# Side-chain swaps in a minibinder against a Terrabacteria acetyltransferase

The target is an acetyltransferase from the Terrabacteria group, or possibly one domain of it.

Target sequence: MIIYAIYSLFIKNIPGGNGTIGKKIRRFFQKLIGVKLGKNSVIGYKTYFSYQIRKKIKIGQNSGIGSFSHVFGNGNIKIGNNVISGPKVTFITRWHEISYDSSGNKENIMRSGDIEIHDDVFIGTNVTILPNVVIGEKSIIASGTTVYKSIPEGSFVTSAKIEINRIKNKNE

Starting binder sequence: VDEELLDLLEELKDIVEDIIEEHQQQNPDPSDSDFSPLQAFEMFKPKVEIYKELAEQGEFSAEELIKLVIEFVILLAAA

A model of the two together, with the target as the first chain:
């Protein structure tokens, strides 16, 4: 409890990439508060996760969660080996199921779902991953993608393509 | 023997060694440097070694680990 508070307020803000003292300090405290980290793995600089999810994060070897990322909910997160994660990745493990009964009364049920990322996956910058998603091994998730369903192994996943329309001159 | 505990103490020792080495390399002007942080980490390192020995003998408590970690945080904040 108190060690998680020290981590969340102070230690997570210590910068540093691979081979730096900062990364080693962040990794040490992450393991101390219950995150399961394989060799050479770390949760990145200024990445938030709640107290209740800390023991449900399991990361294999040579992997990590990128800097400035967010982990929401209390579902299980399993990341395999050799996973590269860009910054600003959002893991969502909770959602609301909202319905109205025959009398018009609102029901709001909170649900949890797990996320699983297999070996050798590359996750781009600013990717959002929704509950109950499994990303198959050796897949590449392009930057800016929202992953709302499971991805077969060996996939290249992109967002919808942009449309480029030139601004028309008045005399054209 | 609690392998997870021994791994944590080994990692803490390695971090302290790296901090000591970095300070020795990056304080070329002793007249302008604060040697207190370096000396504090040099005094802290033997404590980690003692706790590793106690853990190997099965004579270690969670309270001792928490106290050791809090002391380390205090040293980090002072540096």
């Amino acid at each position: 409890m108190i060690i998680y508070a020290i981590y969340s307020l102070f230690i997570k803000n210590i910068p540093g990439g691979n081979g730096t003292i900062g990364k080693k300090i962040r990794r040490f405290f992450q393991k101390l508060i219950g995150v399961k980290l394989g060799k050479n793995s770390v949760i990145g600089y200024k990445t938030y996760f709640s107290y209740q999810i800390r023991k449900k994060i399991k990361i294999g070897q040579n992997s990590g969660i990128g800097s400035f990322s967010h982990v929401f909910g209390n579902g299980n997160i399993k990341i395999g080996n050799n996973v590269i994660s860009g910054p600003k990745v959002t893991f969502i493990t909770r959602w609301h199921e909202i319905s109205y009964d025959s009398s018009g009364n609102k029901e709001n049920i909170m649900r949890s779902g797990d996320i699983e990322i297999h070996d050798d996956v590359f996750i781009g910058t600013n990717v959002t991953i929704l509950p109950n998603v499994v990303i198959g091994e050796k897949s590449i998730i392009a930057s800016g993608t929202t992953v709302y369903k499971s991805i077969p192994e060996g996939s290249f996943v992109t967002s919808a393509k942009i449309e480029i329309n030139r601004i028309k001159n008045k005399n054209e | 023997v609690d392998e997870e505990l021994l791994d944590l103490l080994e990692e803490l020792k390695d971090i302290v060694e790296d901090i000591i080495e970095e300070h020795q390399q990056q304080n070329p002007d002793p007249s302008d440097s604060d040697f207190s942080p370096l000396q504090a980490f040099e005094m802290f390192k033997p404590k980690v070694e003692i706790y590793k020995e106690l853990a190997e003998q099965g004579e270690f408590s969670a309270e001792e680990l928490i106290k050791l970690v809090i002391e380390f945080v205090i040293l980090l904040a002072a540096a």

All structures and outcomes described here are computed, and none has been measured in an experiment.

## L8F, E11R and E22M

The first design alters helix 1 of the binder. Leu8 packs against the target's Phe28, Lys31 and Leu32, Glu11 forms salt bridges with its Arg27 and Lys31, and Glu22 rests on its Ile21. Together, the swaps are likely a large setback for binding. No reliable complex is predicted, and the starting binder remains the parent sequence. Crowding at position 8 and charge repulsion at position 11 are both plausible, but this design cannot separate them.

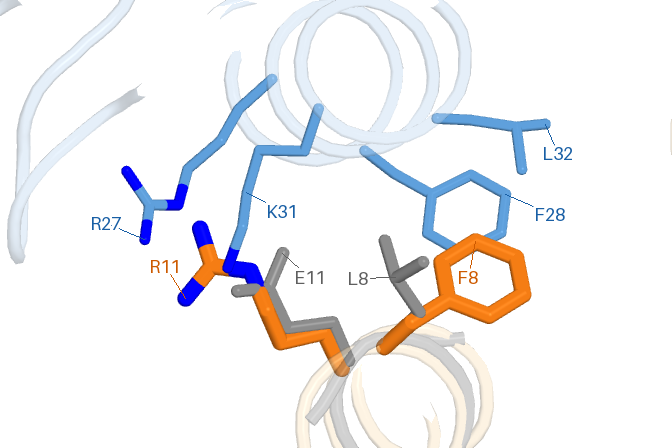
E11R and L8F laid onto the parent's pose near target Arg27, Phe28, Lys31 and Leu32, with old side chains gray, new ones orange and target residues blue. In every panel, a dashed line is a polar contact in that particular model; a bond that most other predictions lack is treated as absent in the text.

## Q24E

The binder's Gln24, in helix 1, has no stable contact with the target. For Q24E, the predicted binding verdict is neutral, and the parent sequence stands. The glutamate also finds no partner, which probably explains why the added charge matters so little.

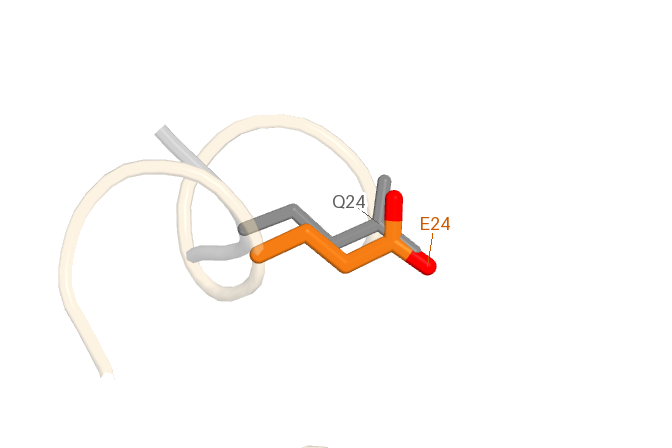
Q24E, with no target residue near enough to draw.

## D7R

Asp7, in the binder's helix 1, forms a salt bridge with target Lys31. Applied to this binder, D7R yields a looser predicted interaction and is dropped. Arg7 makes no lasting contact, and the binder also loses the bridge from Glu4 to target Lys36 and the packing of Leu8 on target Leu32. A positive charge facing lysine may push this end of the helix away.

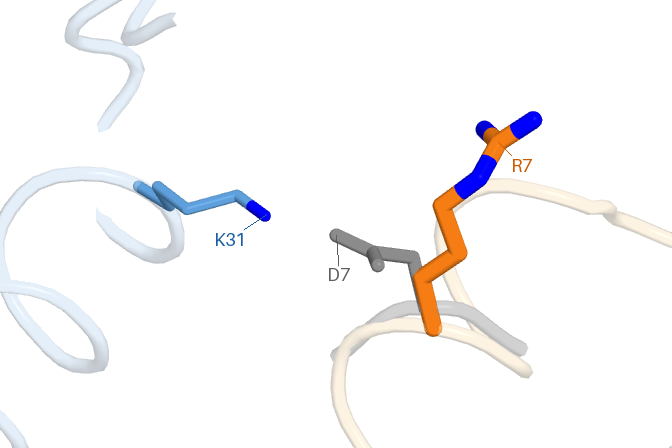
D7R beside target Lys31.

## E22R, V73S and L76Y

Binder Glu22 lies against target Ile21. In helix 3, Val73 packs on the target's Ile6, Phe10 and Phe29, and Leu76 on its Phe10 and Ile25. The prediction for these swaps: a worse binder, so the parent sequence is kept.

Arg22 still meets Ile21, and Tyr76 adds target Ile14 to the leucine's partners. Binder Phe72 gains target Ile25, and binder Ala77 gains target Phe10. Ser73, however, only grazes the residues that valine covered. A small polar group on this hydrophobic patch may cost more than the new contacts repay, although no swap is isolated.

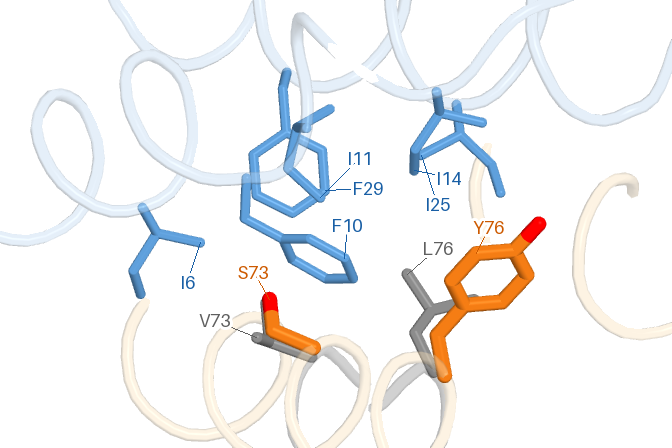
L76Y and V73S among target Ile6, Phe10, Ile11, Ile14, Ile25 and Phe29.

## F60L

Phe60 sits in a binder loop and has no steady partner on the target. Carrying F60L, the binder forms a stronger predicted interaction than the parent sequence does, and this design becomes the new parent. Leu60 is likewise out of contact, and the bridge from binder Asp7 to target Lys31 disappears. The contacts do not explain the gain, which might arise within the binder's own fold.

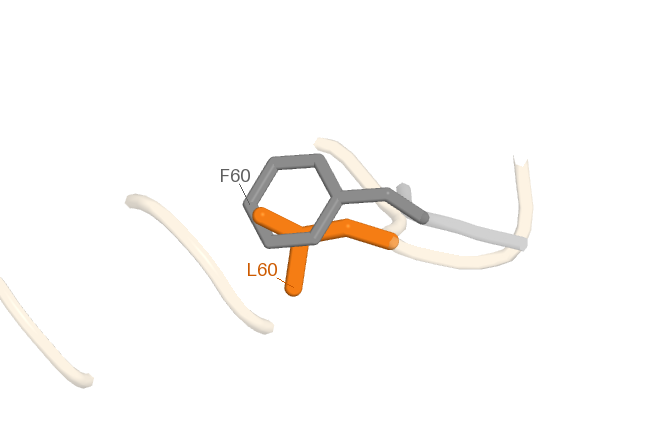
F60L, with no target residue within drawing range.

## L12M, I15E and I66W

In the binder's helix 1, Leu12 packs on target Phe28, and Ile15 on target Lys24, Ile25 and Phe28. Ile66, in helix 3, brushes target Ile3. The binder bearing these swaps is predicted to underperform the parent sequence by a wide margin and is discarded. It has no dependable docked structure. Placing a carboxylate against Ile25 and Phe28 is a likely penalty, though the methionine and bulky tryptophan may contribute.

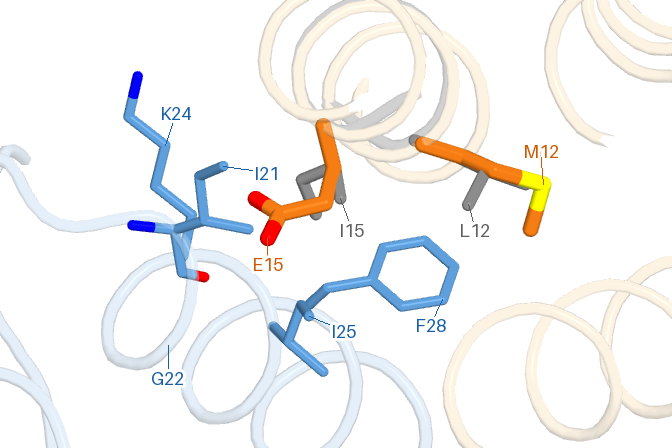
I15E and L12M laid onto the parent's pose near target Ile21, Gly22, Lys24, Ile25 and Phe28.

## F72G, L76F and A77I

These swaps all fall in the binder's helix 3, where Phe72 packs on target Phe29, Leu76 covers target Phe10 and Ile25, and Ala77 just reaches Phe10. The combination is likely a severe setback for binding, and the parent sequence stays.

Neither Gly72 nor Ile77 holds a contact. Phe76 meets the target's Ile14 and Ile25 but leaves Phe10, as does binder Val73. Glycine removes an aromatic surface and tends to weaken helices, while the larger residues may shift the helix. Their separate shares are unknown.

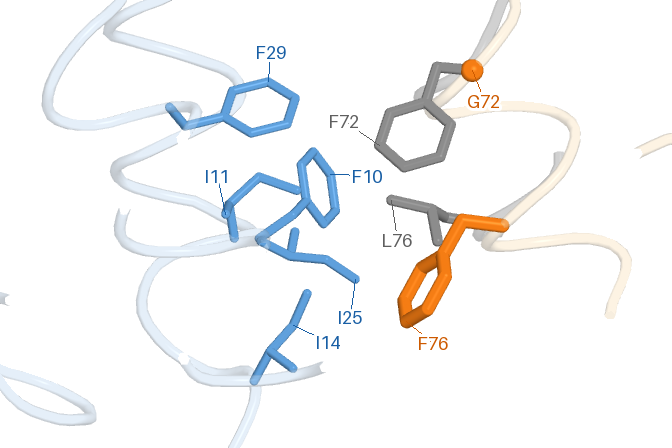
L76F and F72G with target Phe10, Ile11, Ile14, Ile25 and Phe29.

## E11D, F72E and L76V

Binder Glu11 pairs with target Arg27 and Lys31 and also packs along that lysine. Binder Phe72 rests on target Phe29, and Leu76 on target Phe10 and Ile25. Here the predicted binding verdict is strongly unfavorable, leaving the parent sequence unchanged. The complex cannot be placed with confidence. Aspartate and valine both shorten the reach of the side chain, and Glu72 brings charge to an aromatic surface, so any of them could be responsible.

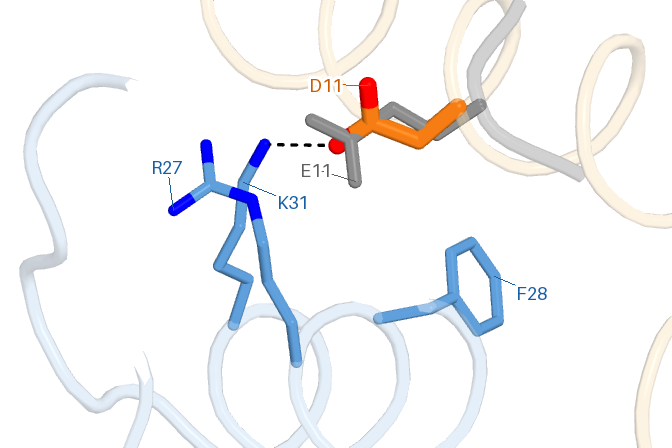
E11D near target Arg27, Phe28 and Lys31.

## L65N

In the current parent, helix 3 residue Leu65 makes only marginal contact with target Leu32. L65N yields a binder expected to hold the target more loosely, and it is not retained. Asn65 has no stable contact. Binder Asp7 regains target Lys31, but binder Val69 loses target Phe28, and Val73 and Leu76 lose target Phe10. These distant losses suggest that a hydrophobic residue at position 65 helps seat the whole helix.

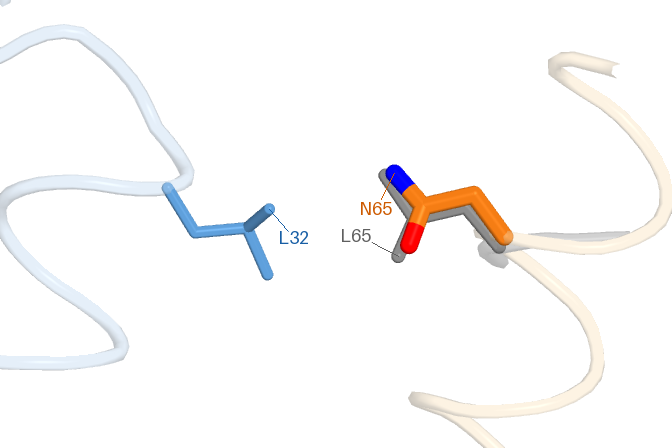
L65N beside target Leu32.

## L8F

This design takes one swap from the first on its own, replacing the binder leucine that lies against target Phe28, Lys31 and Leu32. The computed result for L8F: a much worse binder, which is set aside. No trustworthy binding geometry emerges. Since phenylalanine is also hydrophobic, the difficulty probably lies in fitting a larger, rigid ring into a space suited to leucine.

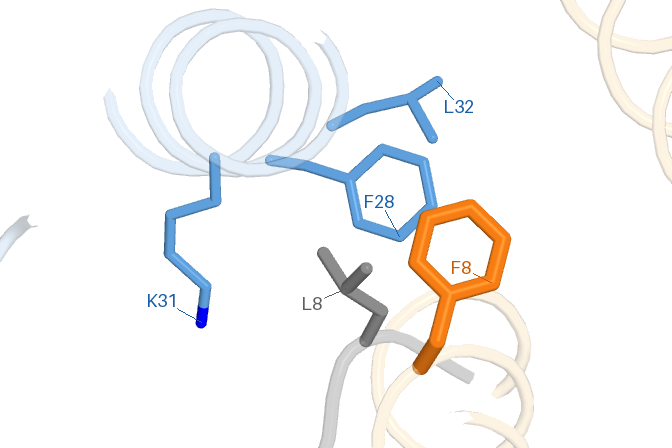
L8F with target Phe28, Lys31 and Leu32.

## L5M, E10I and L65F

Leu5 and Glu10, in the binder's helix 1, make no sustained target contact, while Leu65 skims target Leu32. With these swaps, the modelled interaction is stronger than that of the parent sequence. All three are carried forward alongside F60L.

Met5 and Ile10 remain out of contact, but Phe65 packs on Leu32. Binder Asp7 recovers its bridge to target Lys31, Asp14 forms one with target Lys24, and Ile66 settles on target Ile3, while binder Ile19 leaves target Ile21. Fuller hydrophobic coverage at position 65 would fit the asparagine result, but the gain can only be credited to the swaps together.

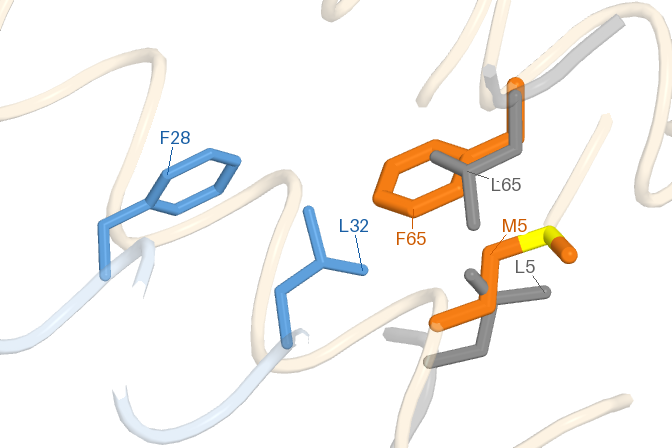
L65F and L5M near target Phe28 and Leu32.

## L8Q, I66Y and F72V

Binder Leu8 packs on target Phe28, Lys31 and Leu32, Ile66 now on target Ile3, and Phe72 on target Phe29. This design is predicted to fall far short of the parent sequence and goes no further.

Tyr66 keeps Ile3, but Gln8 and Val72 hardly reach their former partners. Binder Glu4 loses its bridge to target Lys36, and Glu11 no longer packs on target Lys31. Polarity at position 8 and reduced bulk at position 72 may loosen both helices, though neither effect is isolated.

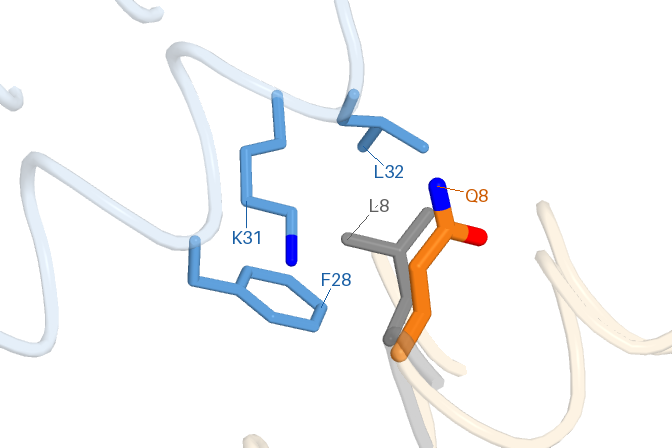
L8Q facing target Phe28, Lys31 and Leu32.

## D7S, L8F and L12Y

Along the binder's helix 1, Asp7 pairs with target Lys31, Leu8 covers target Phe28, Lys31 and Leu32, and Leu12 shares Phe28. These swaps are likely a major setback for binding and are not adopted. The prediction gives no credible complex. L8F alone did the same in the previous parent and may suffice here, so little can be learned about serine or tyrosine.

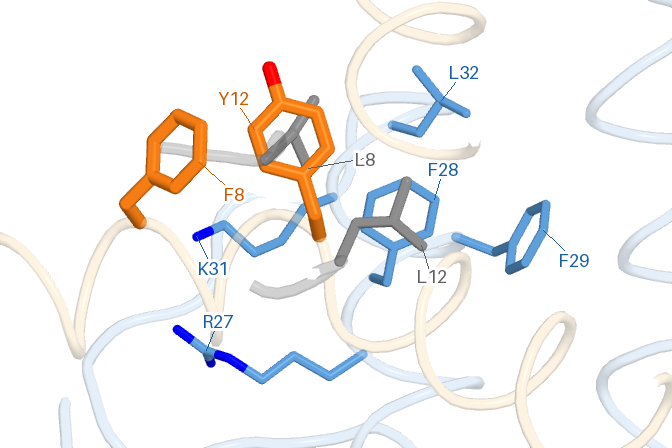
L8F and L12Y laid onto the parent's pose near target Arg27, Phe28, Phe29, Lys31 and Leu32.

## I66Q

Ile66, in the binder's helix 3, packs on target Ile3. Looking at I66Q, the computed binding verdict is neutral, and the parent sequence keeps its isoleucine. Gln66 holds no target contact, which suggests that the packing on Ile3 contributes little.

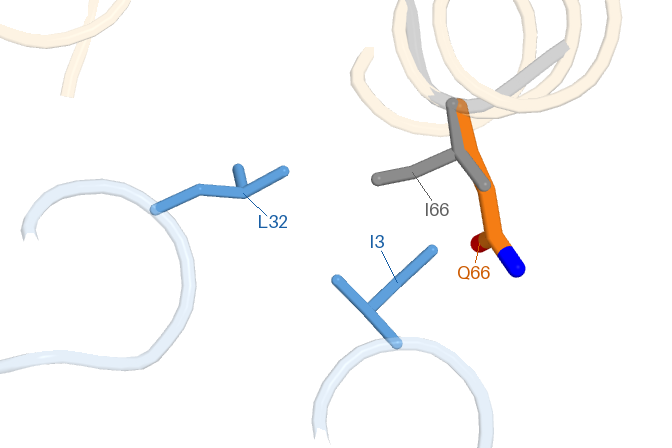
I66Q near target Ile3 and Leu32.

## E11R

Another swap from the first design now appears alone, at the binder glutamate that bridges target Arg27 and Lys31. In this parent, E11R yields a far looser predicted binder and is rejected. No convincing docked arrangement remains. The reversal removes the acidic partner of these basic residues and probably replaces attraction with repulsion.

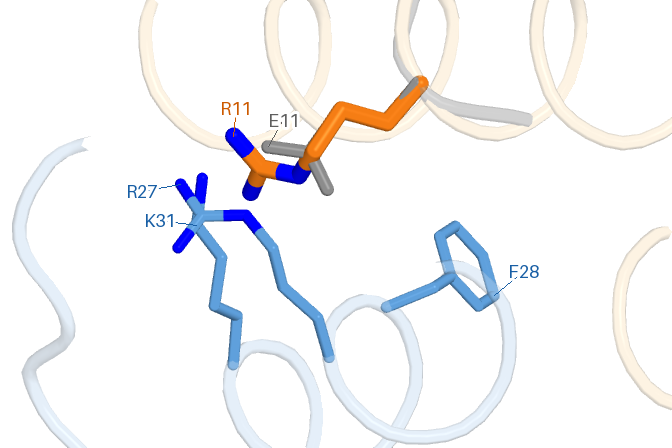
E11R laid onto the parent's pose near target Arg27, Phe28 and Lys31.

## E22S

Glu22, late in the binder's helix 1, packs on target Ile21. The prediction for E22S: essentially no change in binding, so the parent sequence is retained. The shorter serine scarcely reaches Ile21, implying that this contact is dispensable.

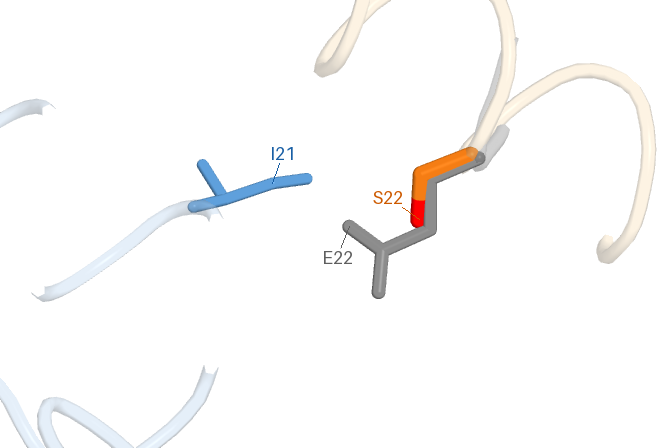
E22S beside target Ile21.

## What the target asks of a binder

The best design overall carries L5M, E10I, F60L and L65F. It has a confidently modelled interface and is predicted to bind better than the starting binder.

Final binder sequence: VDEEMLDLLIELKDIVEDIIEEHQQQNPDPSDSDFSPLQAFEMFKPKVEIYKELAEQGELSAEEFIKLVIEFVILLAAA

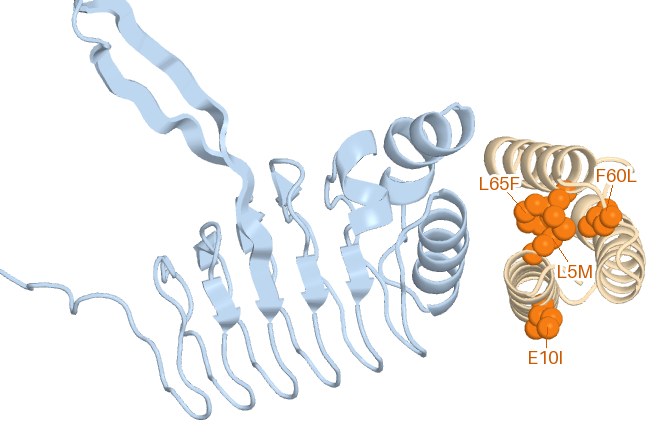
The final complex, with the target pale blue, the binder pale orange and side chains that differ from the start as orange spheres.

The predictions favor a hydrophobic face bordered by acidic residues. On binder helix 1, Leu8, Leu12 and Ile15 gather around target Phe28, and the evidence for keeping leucine is clearest at position 8. Binder Glu4, Asp7, Glu11, Asp14 and Asp18 complement the target's Lys36, Lys31, Arg27 and Lys24. Arginine should be avoided at position 7 and especially at 11, and phenylalanine at 8.

On binder helix 3, the predictions favor a hydrophobic residue at position 65 against target Leu32, with phenylalanine in the best design and asparagine disfavored. Val69, Phe72, Val73, Leu76 and Ala77 cover the target patch around Phe10, Ile25, Phe28 and Phe29. Designs that shrink Phe72 or put polar groups at 15, 72 or 73 fare worse, although those swaps appear only in combinations.

Binder positions 22, 24 and 66 each tolerate a polar swap without predicted gain. Leucine is favored over phenylalanine at loop position 60, showing that a residue with no steady target contact can still affect predicted binding.